User: How does a small binder grip a surface where greasy patches lie among charged side chains? The target is 6-carboxy-5,6,7,8-tetrahydropterin synthase from Pseudonocardiaceae.

Target sequence: MPHKITVEHSFESGHRLPHLGGKCVNLHGHSWSTAVTVSAPELSPEVTVVEFGALKVGLRRWIDEHLDHATMLGARDRLIEPLIAEGSRVFCFGVERPADVAEHFGQGLPWPTVEAVAVLLGRVAESVLAGLPRSDGARVERVLVRETRLNTAVYEPSVPR

Starting binder: NKKEKKMKELKEAFEEALEELIKAFEKYMKTGFTDEELYKEYKKKAEEARMARVFVVAEAFNQ

Folding the sequences together gives this model.
């Protein structure tokens, strides 16, 4: 039975999904929330999966720096340049050679769907975890992302054999 | 011309800022984004690179 801890965070961010048509073409914002679960088969000598505070700081800081009060756009979105020209913070999904090093976490995710944000935050959480002391076998097990109270995506990275 | 020279200078400044940002990010990422001093350095370099990019994009956008 694995041991698990969960870190939660929220952020204010805009996005649009013009590739889907309809209302999704319009830039709009949400109060996003996420819950990231890290699990391990055994506890460390300190009786933890990973230090809870450090995981929380690493994950929340990344979100606050790169997503909070920013606009999430796909790499082919024509709104990127006007927004950057006006000094707005943009986080681009699916960029092969990102102008912002943090955008590397969004590679291969061409549009900022709720599902893509869940994958993005899973990759960020794995990077946070990799930089911290942790129990053997500790890994990101689940990422939940809500863009509204009604719209939730869950990302569960593959379980290692 | 003068417009092309300005664009070249803006792009060079952005490339230099990006090189510095990459160095700061790599150190910062290795700590799981938790080291306070590396965070401050990263944040400074990130803002410098961001503003340099704004200058390049704004110049190109108005052409």
């Amino acid at each position: 039975m694995p041991h698990k801890i969960t870190v939660e965070h929220s952020f204010e961010s805009g996005h649009r999904l013009p590739h889907l048509g309809g209302k999704c073409v319009n830039l709009h914002g949400h109060s996003w929330s996420t819950a990231v679960t890290v699990s391990a088969p055994e506890l460390s000598p300190e009786v933890t999966v990973v230090e809870f505070g450090a995981l929380k700081v690493g994950l929340r800081r990344w979100i606050d720096e790169h997503l909070d009060h920013a606009t999430m756009l796909g790499a082919r979105d024509r709104l990127i340049e006007p927004l950057i020209a006006e000094g707005s913070r943009v986080f681009c999904f699916g960029v092969e050679r990102p102008a912002d090093v943090a955008e590397h976490f969004g590679q291969g995710l061409p549009w900022p769907t709720v599902e893509a944000v869940a994958v993005l935050l899973g990759r960020v959480a794995e990077s946070v975890l990799a930089g911290l002391p942790r129990s053997d076998g500790a890994r990101v097990e689940r990422v939940l992302v809500r863009e509204t109270r009604l719209n939730t995506a869950v990302y569960e990275p593959s379980v290692p054999r | 011309n003068k417009k092309e020279k300005k664009m070249k200078e803006l792009k060079e400044a952005f490339e230099e800022a990006l090189e510095e940002l990459i160095k700061a990010f790599e150190k910062y990422m290795k700590t799981g984004f938790t080291d306070e001093e590396l965070y401050k350095e990263y944040k400074k370099k990130a803002e410098e690179a961001r503003m340099a990019r704004v200058f390049v994009v704004a110049e190109a956008f108005n052409q």

Reply: It has to cover nonpolar surface without stranding polar groups away from water or a partner. This 63-residue minibinder approaches with two helices and their connecting loop. All structures and binding outcomes here are computed predictions, not measurements.

User: Binder L18, in helix 1, grazes target A99, and binder F61, in helix 2, rests on target P82 and A85. True or false: the L18F, F61L variant is predicted to bind less tightly than the start.

Reply: False; it is predicted to bind more tightly and becomes the running best. F18 spreads over target A99, D100 and V101, while L61 meets target E81. The ring's broader coverage may help, but neither substitution is isolated.

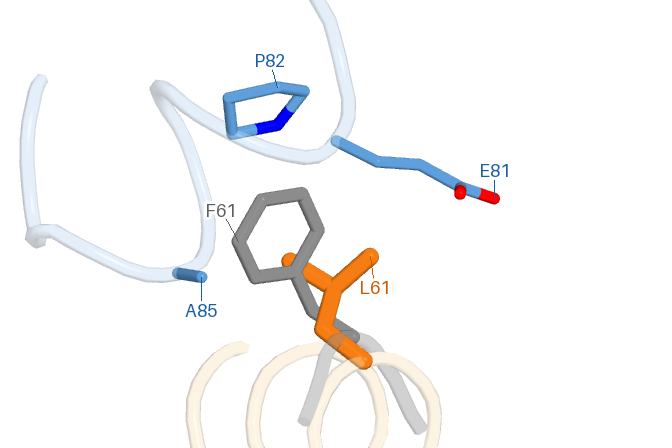
Binder F61L beside target E81, P82 and A85, with the old side chain gray, the new one orange and target residues blue. These views use one predicted model apiece and draw its polar contacts as dashes; the text goes by what most predictions agree on, which may be fewer bonds.

User: So if I introduce F18V and L61K at those same contacts, does predicted binding go down?

Reply: Yes, it drops sharply. V18 reaches only target A99, and K61 just brushes target A85. Both substitutions probably give up nonpolar coverage.

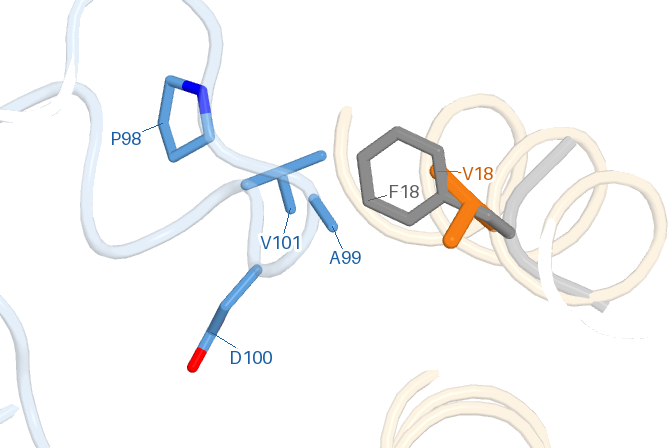
Binder F18V with target P98, A99, D100 and V101.

User: Binder R53 lies against target I84 and A99, and binder L61 against target E81. Evaluate R53H with L61N against the running best.

Reply: It probably underperforms by a wide margin. No reliable bound pose emerges, so contacts cannot explain the result. Arginine's long stem may cover surface that histidine cannot.

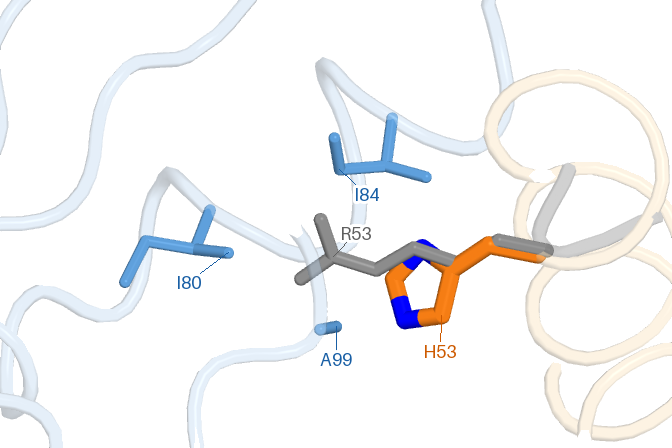
Binder R53H, overlaid on the earlier pose, with target I80, I84 and A99.

User: Binder F14 touches target A99, and binder V57 sits against target E81, I84 and A85. True or false: the F14V, V57D variant is predicted to bind less tightly than the running best.

Reply: True, much less tightly, and its placement is uncertain. Aspartate would bring negative charge to a largely nonpolar patch beside target E81, though losing the F14 ring could also matter.

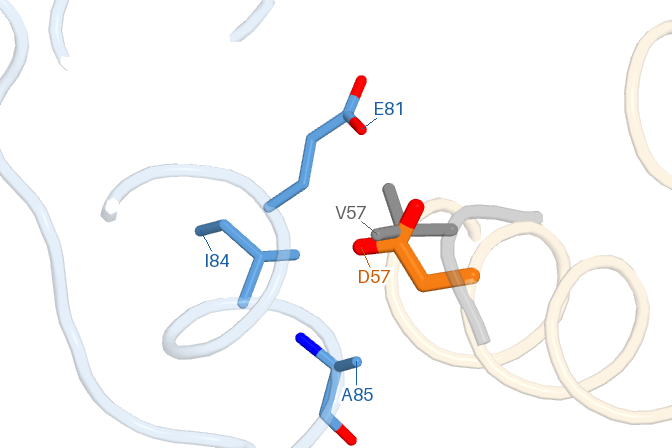
Binder V57D, overlaid on the earlier pose, with target E81, I84 and A85.

User: Binder Y39 leans on target R61, and binder L61 on target E81. If I introduce Y39M and L61R, does predicted binding go down?

Reply: Yes, steeply, with no dependable complex to inspect. Arginine near a glutamate sounds attractive, but any benefit fails to show in this pair.

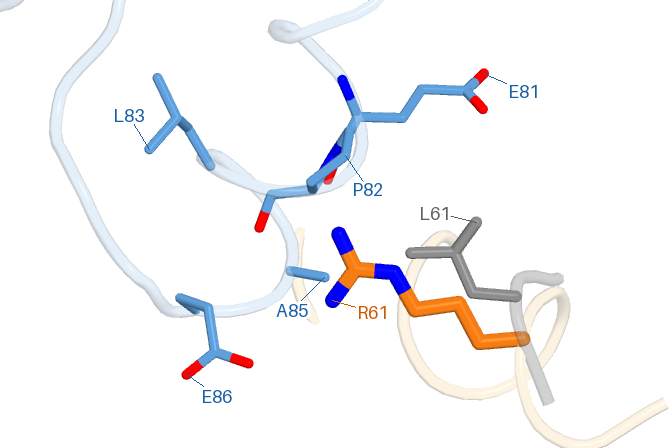
Binder L61R, overlaid on the earlier pose, with target E81, P82, A85 and E86.

User: Binder F18 covers target A99 through V101, and binder L61 meets target E81. How does F18L with L61M compare?

Reply: It probably matches the running best, which stays. L18 only skims target A99 and V101, while M61 settles on target P82. Methionine may compensate, or the ring at binder position 18 may matter less than its contacts suggest.

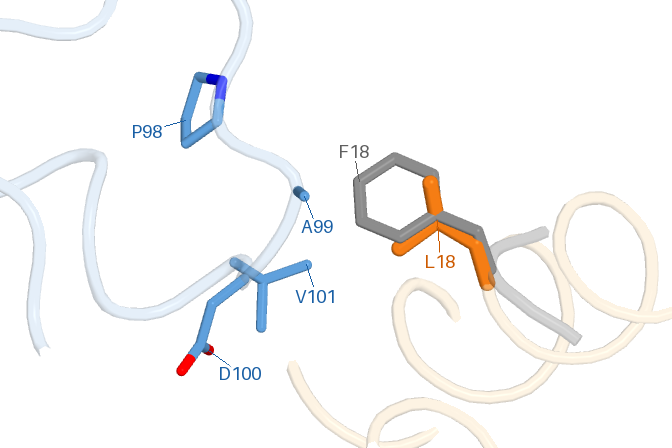
Binder F18L with target P98, A99, D100 and V101.

User: Binder E36 forms a salt bridge with target R61, and binder L61 still touches target E81. True or false: E36D with L61I weakens predicted binding.

Reply: False; predicted binding is roughly equal, and neither is kept. D36 preserves the bridge, and I61 lightly touches target E81, P82 and A85. Conserving charge and nonpolar bulk seems sufficient.

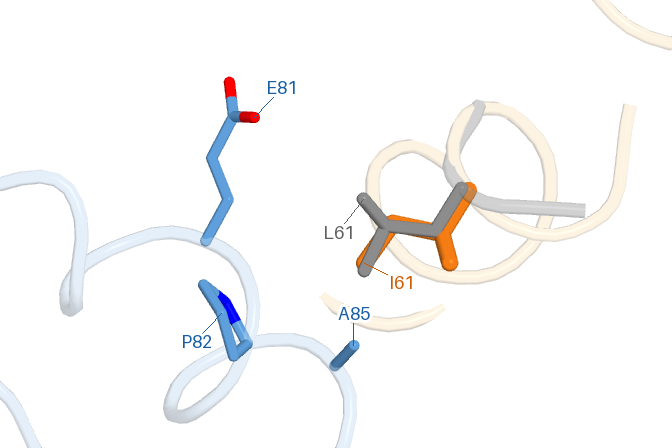
Binder L61I with target E81, P82 and A85.

User: Binder Y28 rests against target R61, and binder R53 against target I84 and A99. If I introduce Y28D and R53L, does predicted binding fall?

Reply: Yes, a long way, and the binder has no trustworthy placement. Leucine, like histidine, lacks arginine's reach and charge, which may matter, but Y28D could also be responsible.

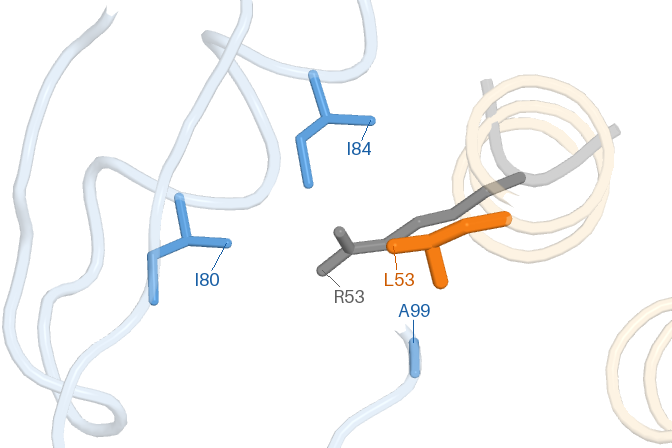
Binder R53L, overlaid on the earlier pose, with target I80, I84 and A99.

User: In helix 2, binder V54 contacts target I84 and A85, and binder A58 contacts target A85. Evaluate V54I with A58R.

Reply: It probably outperforms the running best, and both substitutions carry forward. I54 lies against target I84. Binder R58 keeps the contact with target A85 and hydrogen-bonds to its backbone, while binder Y42 gains target E65. Arginine suits exposed carbonyls near a helix end, a plausible contribution, although I54 may share the credit.

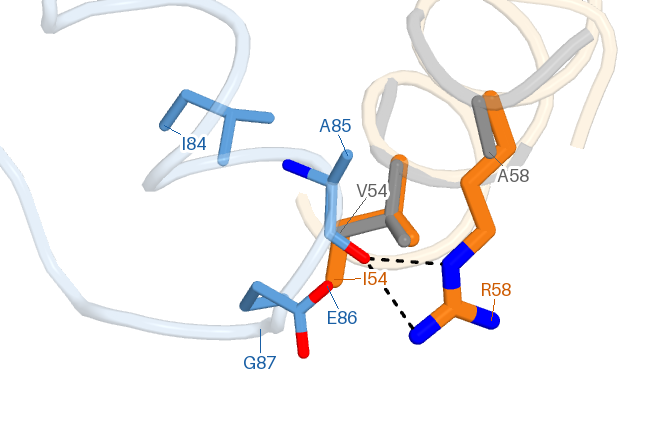
Binder V54I and A58R with target I84, A85, E86 and G87.

User: Binder loop residue F33 nestles against target W62, F105 and V128, its backbone hydrogen-bonding to target R61, which binder Y39 also touches. True or false: F33P with Y39D weakens predicted binding.

Reply: True, greatly. P33 keeps the hydrogen bond and touches target V128 and L132, but leaves both aromatic partners. D39 gains a salt bridge to target R61, while binder T34 loses its backbone bond there. The new bridge apparently cannot offset those losses.

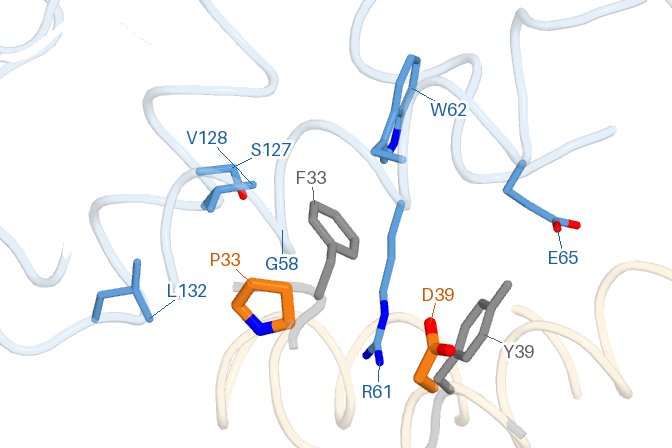
Binder F33P and Y39D with target R61, W62, E65, V128 and L132.

User: Binder L21 touches target V101. Binder Y42 contacts target E65 and H66, hydrogen-bonding to the histidine. With L21I and Y42A, does predicted binding go down?

Reply: Yes, heavily, and no convincing pose remains. Alanine discards tyrosine's ring and hydroxyl, a likely cost, though the effect of L21I cannot be separated.

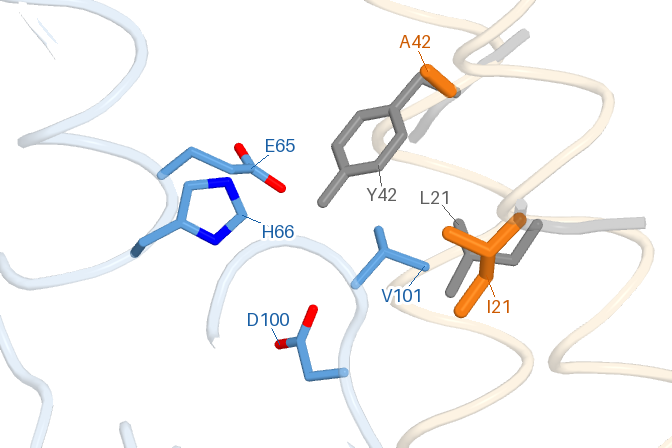
Binder Y42A and L21I, overlaid on the earlier pose, with target E65, H66, D100 and V101.

User: Evaluate E36D alone, at the binder's salt bridge to target R61.

Reply: It probably matches the running best and is not adopted. The bridge persists, and binder Y28 gains contact with the same arginine. Either acid seems long enough.

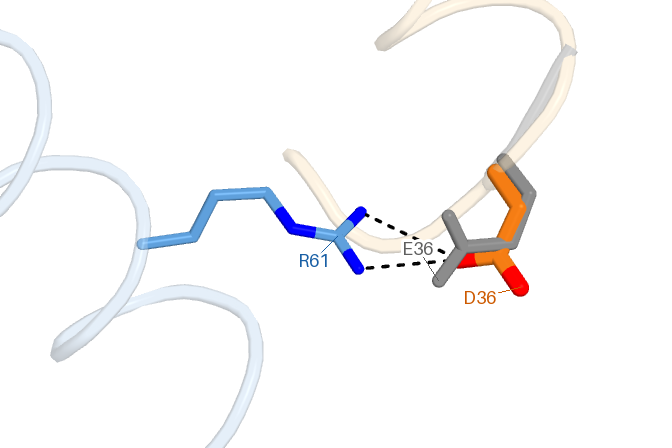
Binder E36D with target R61.

User: Binder D35, in the loop, grazes target R61, and binder Y39 lies against it. True or false: D35Q with Y39I weakens predicted binding.

Reply: True, by a lot. I39 still touches target R61, but Q35 makes no consistent contact, and binder F33 loses its backbone bond to that arginine. Either substitution might disturb how the loop and arginine meet.

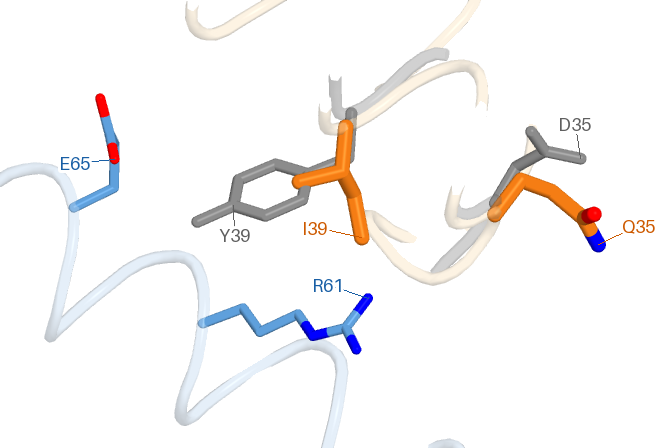
Binder Y39I and D35Q with target R61 and E65.

User: Binder R50 hydrogen-bonds to the backbone of target G87, close to the like charge of target R89. Binder L61 touches target E81. If I introduce R50E and L61V, does predicted binding drop?

Reply: Yes, substantially. E50 only brushes target S88, forming no bridge to target R89, and V61 has no lasting contact. Lost hydrogen bonding and shorter reach may outweigh any relief from repulsion.

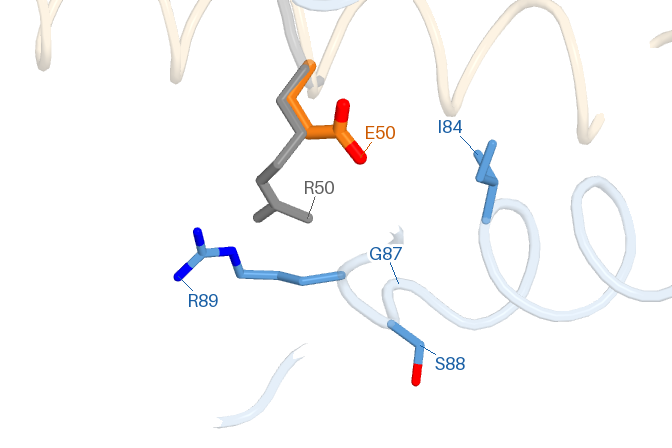
Binder R50E with target I84, G87, S88 and R89.

User: Binder G32 skims target G58, S127, V128 and G131. Its neighbor F33 contacts target W62, F105 and V128 and bonds to target R61. Evaluate G32V with F33D.

Reply: It probably falls far below the running best, and the pose is unresolved. Valine may crowd or strain the turn, and aspartate would face a hydrophobic patch.

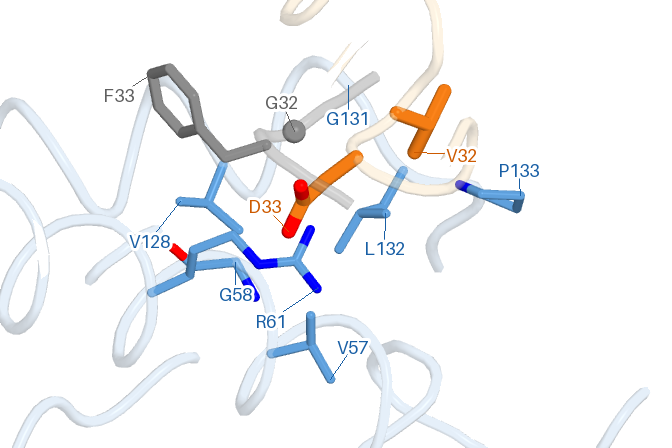
Binder F33D and G32V, overlaid on the earlier pose, with target G58, R61, V128 and G131.

User: Binder F25 covers target V101 and A102, while binder Y28 touches target R61 only lightly. True or false: F25M with Y28A weakens predicted binding.

Reply: False; predicted binding is about equal, so the running best stays. M25 keeps both partners, and A28 loses contact. Binder M29 gains target S127 and V128 as binder F33 leaves target F105 and V128. Neither replaced ring seems essential, perhaps because neighbors adjust.

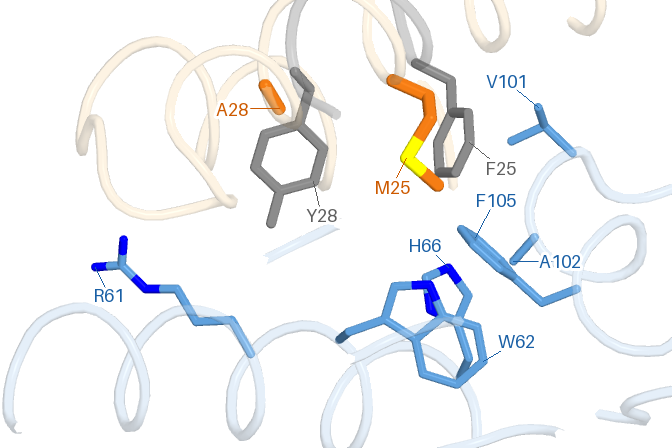
Binder F25M and Y28A with target R61, V101, A102 and F105.

User: Binder L21 rests on target V101. If I introduce L21E, does predicted binding go down?

Reply: No, it goes up, making this the running best. E21 still contacts target V101 and now hydrogen-bonds to its backbone. Binder F25 and M29 gain target F105, although binder Y42 loses its bond to target H66. The new backbone bond and extra packing plausibly outweigh repulsion from nearby target D100.

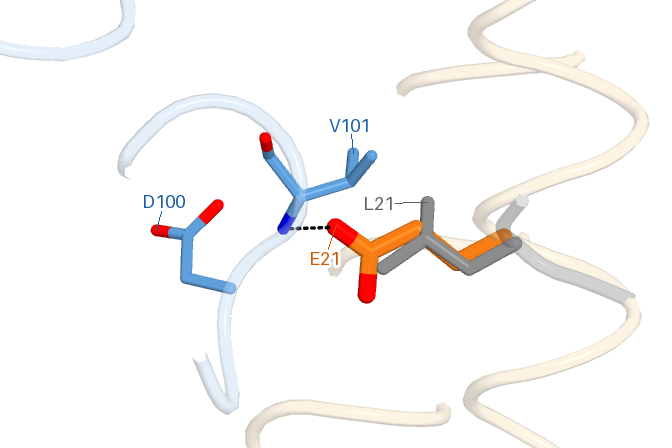
Binder L21E with target D100 and V101.

User: Binder F33 contacts target G58, W62, F105 and V128 and bonds to target R61, while binder R50 bonds to target G87. Evaluate F33E with R50Y.

Reply: It probably underperforms the running best by far. Y50 hydrogen-bonds to the backbone of target G87 and S88, but E33 retains only target G58 and V128. Binder E21 loses its backbone bond, and binder F25 loses target A102 and F105. Replacing the ring with a charge is the likelier cause, though it is not isolated.

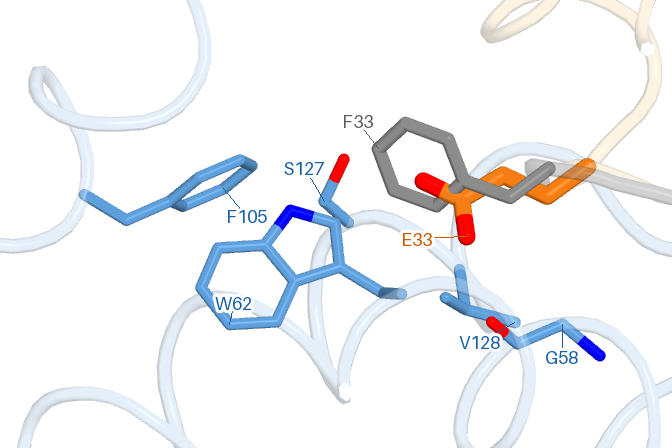
Binder F33E with target G58, W62, F105, S127 and V128.

User: Which design is best overall?

Reply: The one carrying L18F, L21E, V54I, A58R and F61L. It has a confidently modelled interface and is predicted to bind far better than the start.

Final binder: NKKEKKMKELKEAFEEAFEEEIKAFEKYMKTGFTDEELYKEYKKKAEEARMARIFVVREALNQ

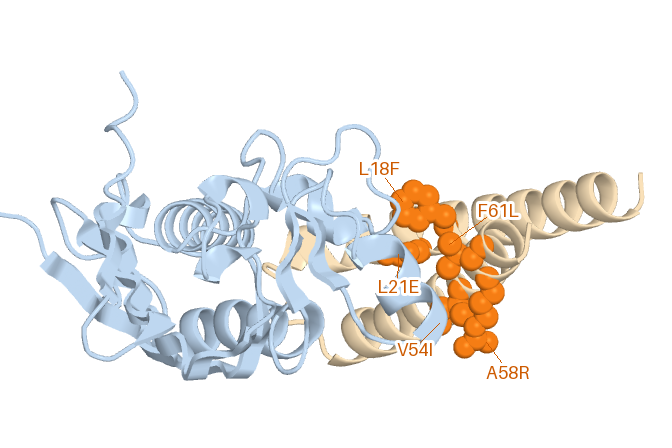
The final complex, with the target pale blue, the binder pale orange and side chains that differ from the start as orange spheres.

User: What does this target want from a binder?

Reply: The predictions favor nonpolar coverage supported by hydrogen bonds to the target's backbone. On binder helix 1, that means sizable hydrophobic residues at 14, 18 and 25 along target A99 through A102, with glutamate at 21 bonding to target V101.

In the binder loop, they favor phenylalanine at 33 against target W62, F105 and V128, and backbone bonds to target R61. Nearby, either acid serves at binder 36, and binder tyrosines 39 and 42 face target R61, E65 and H66.

Further along binder helix 2, they favor nonpolar residues at 54 and 57 against target I84, arginine at 53 beside them, and arginines at 50 and 58 bonding to the backbone of target G87 and A85. Leucine, isoleucine or methionine fits binder 61.

They disfavor acids at binder 33 or 57, polar residues at binder 61, and trading established packing for a possible salt bridge. Those warnings come from paired substitutions, so the blame at any single position remains an inference.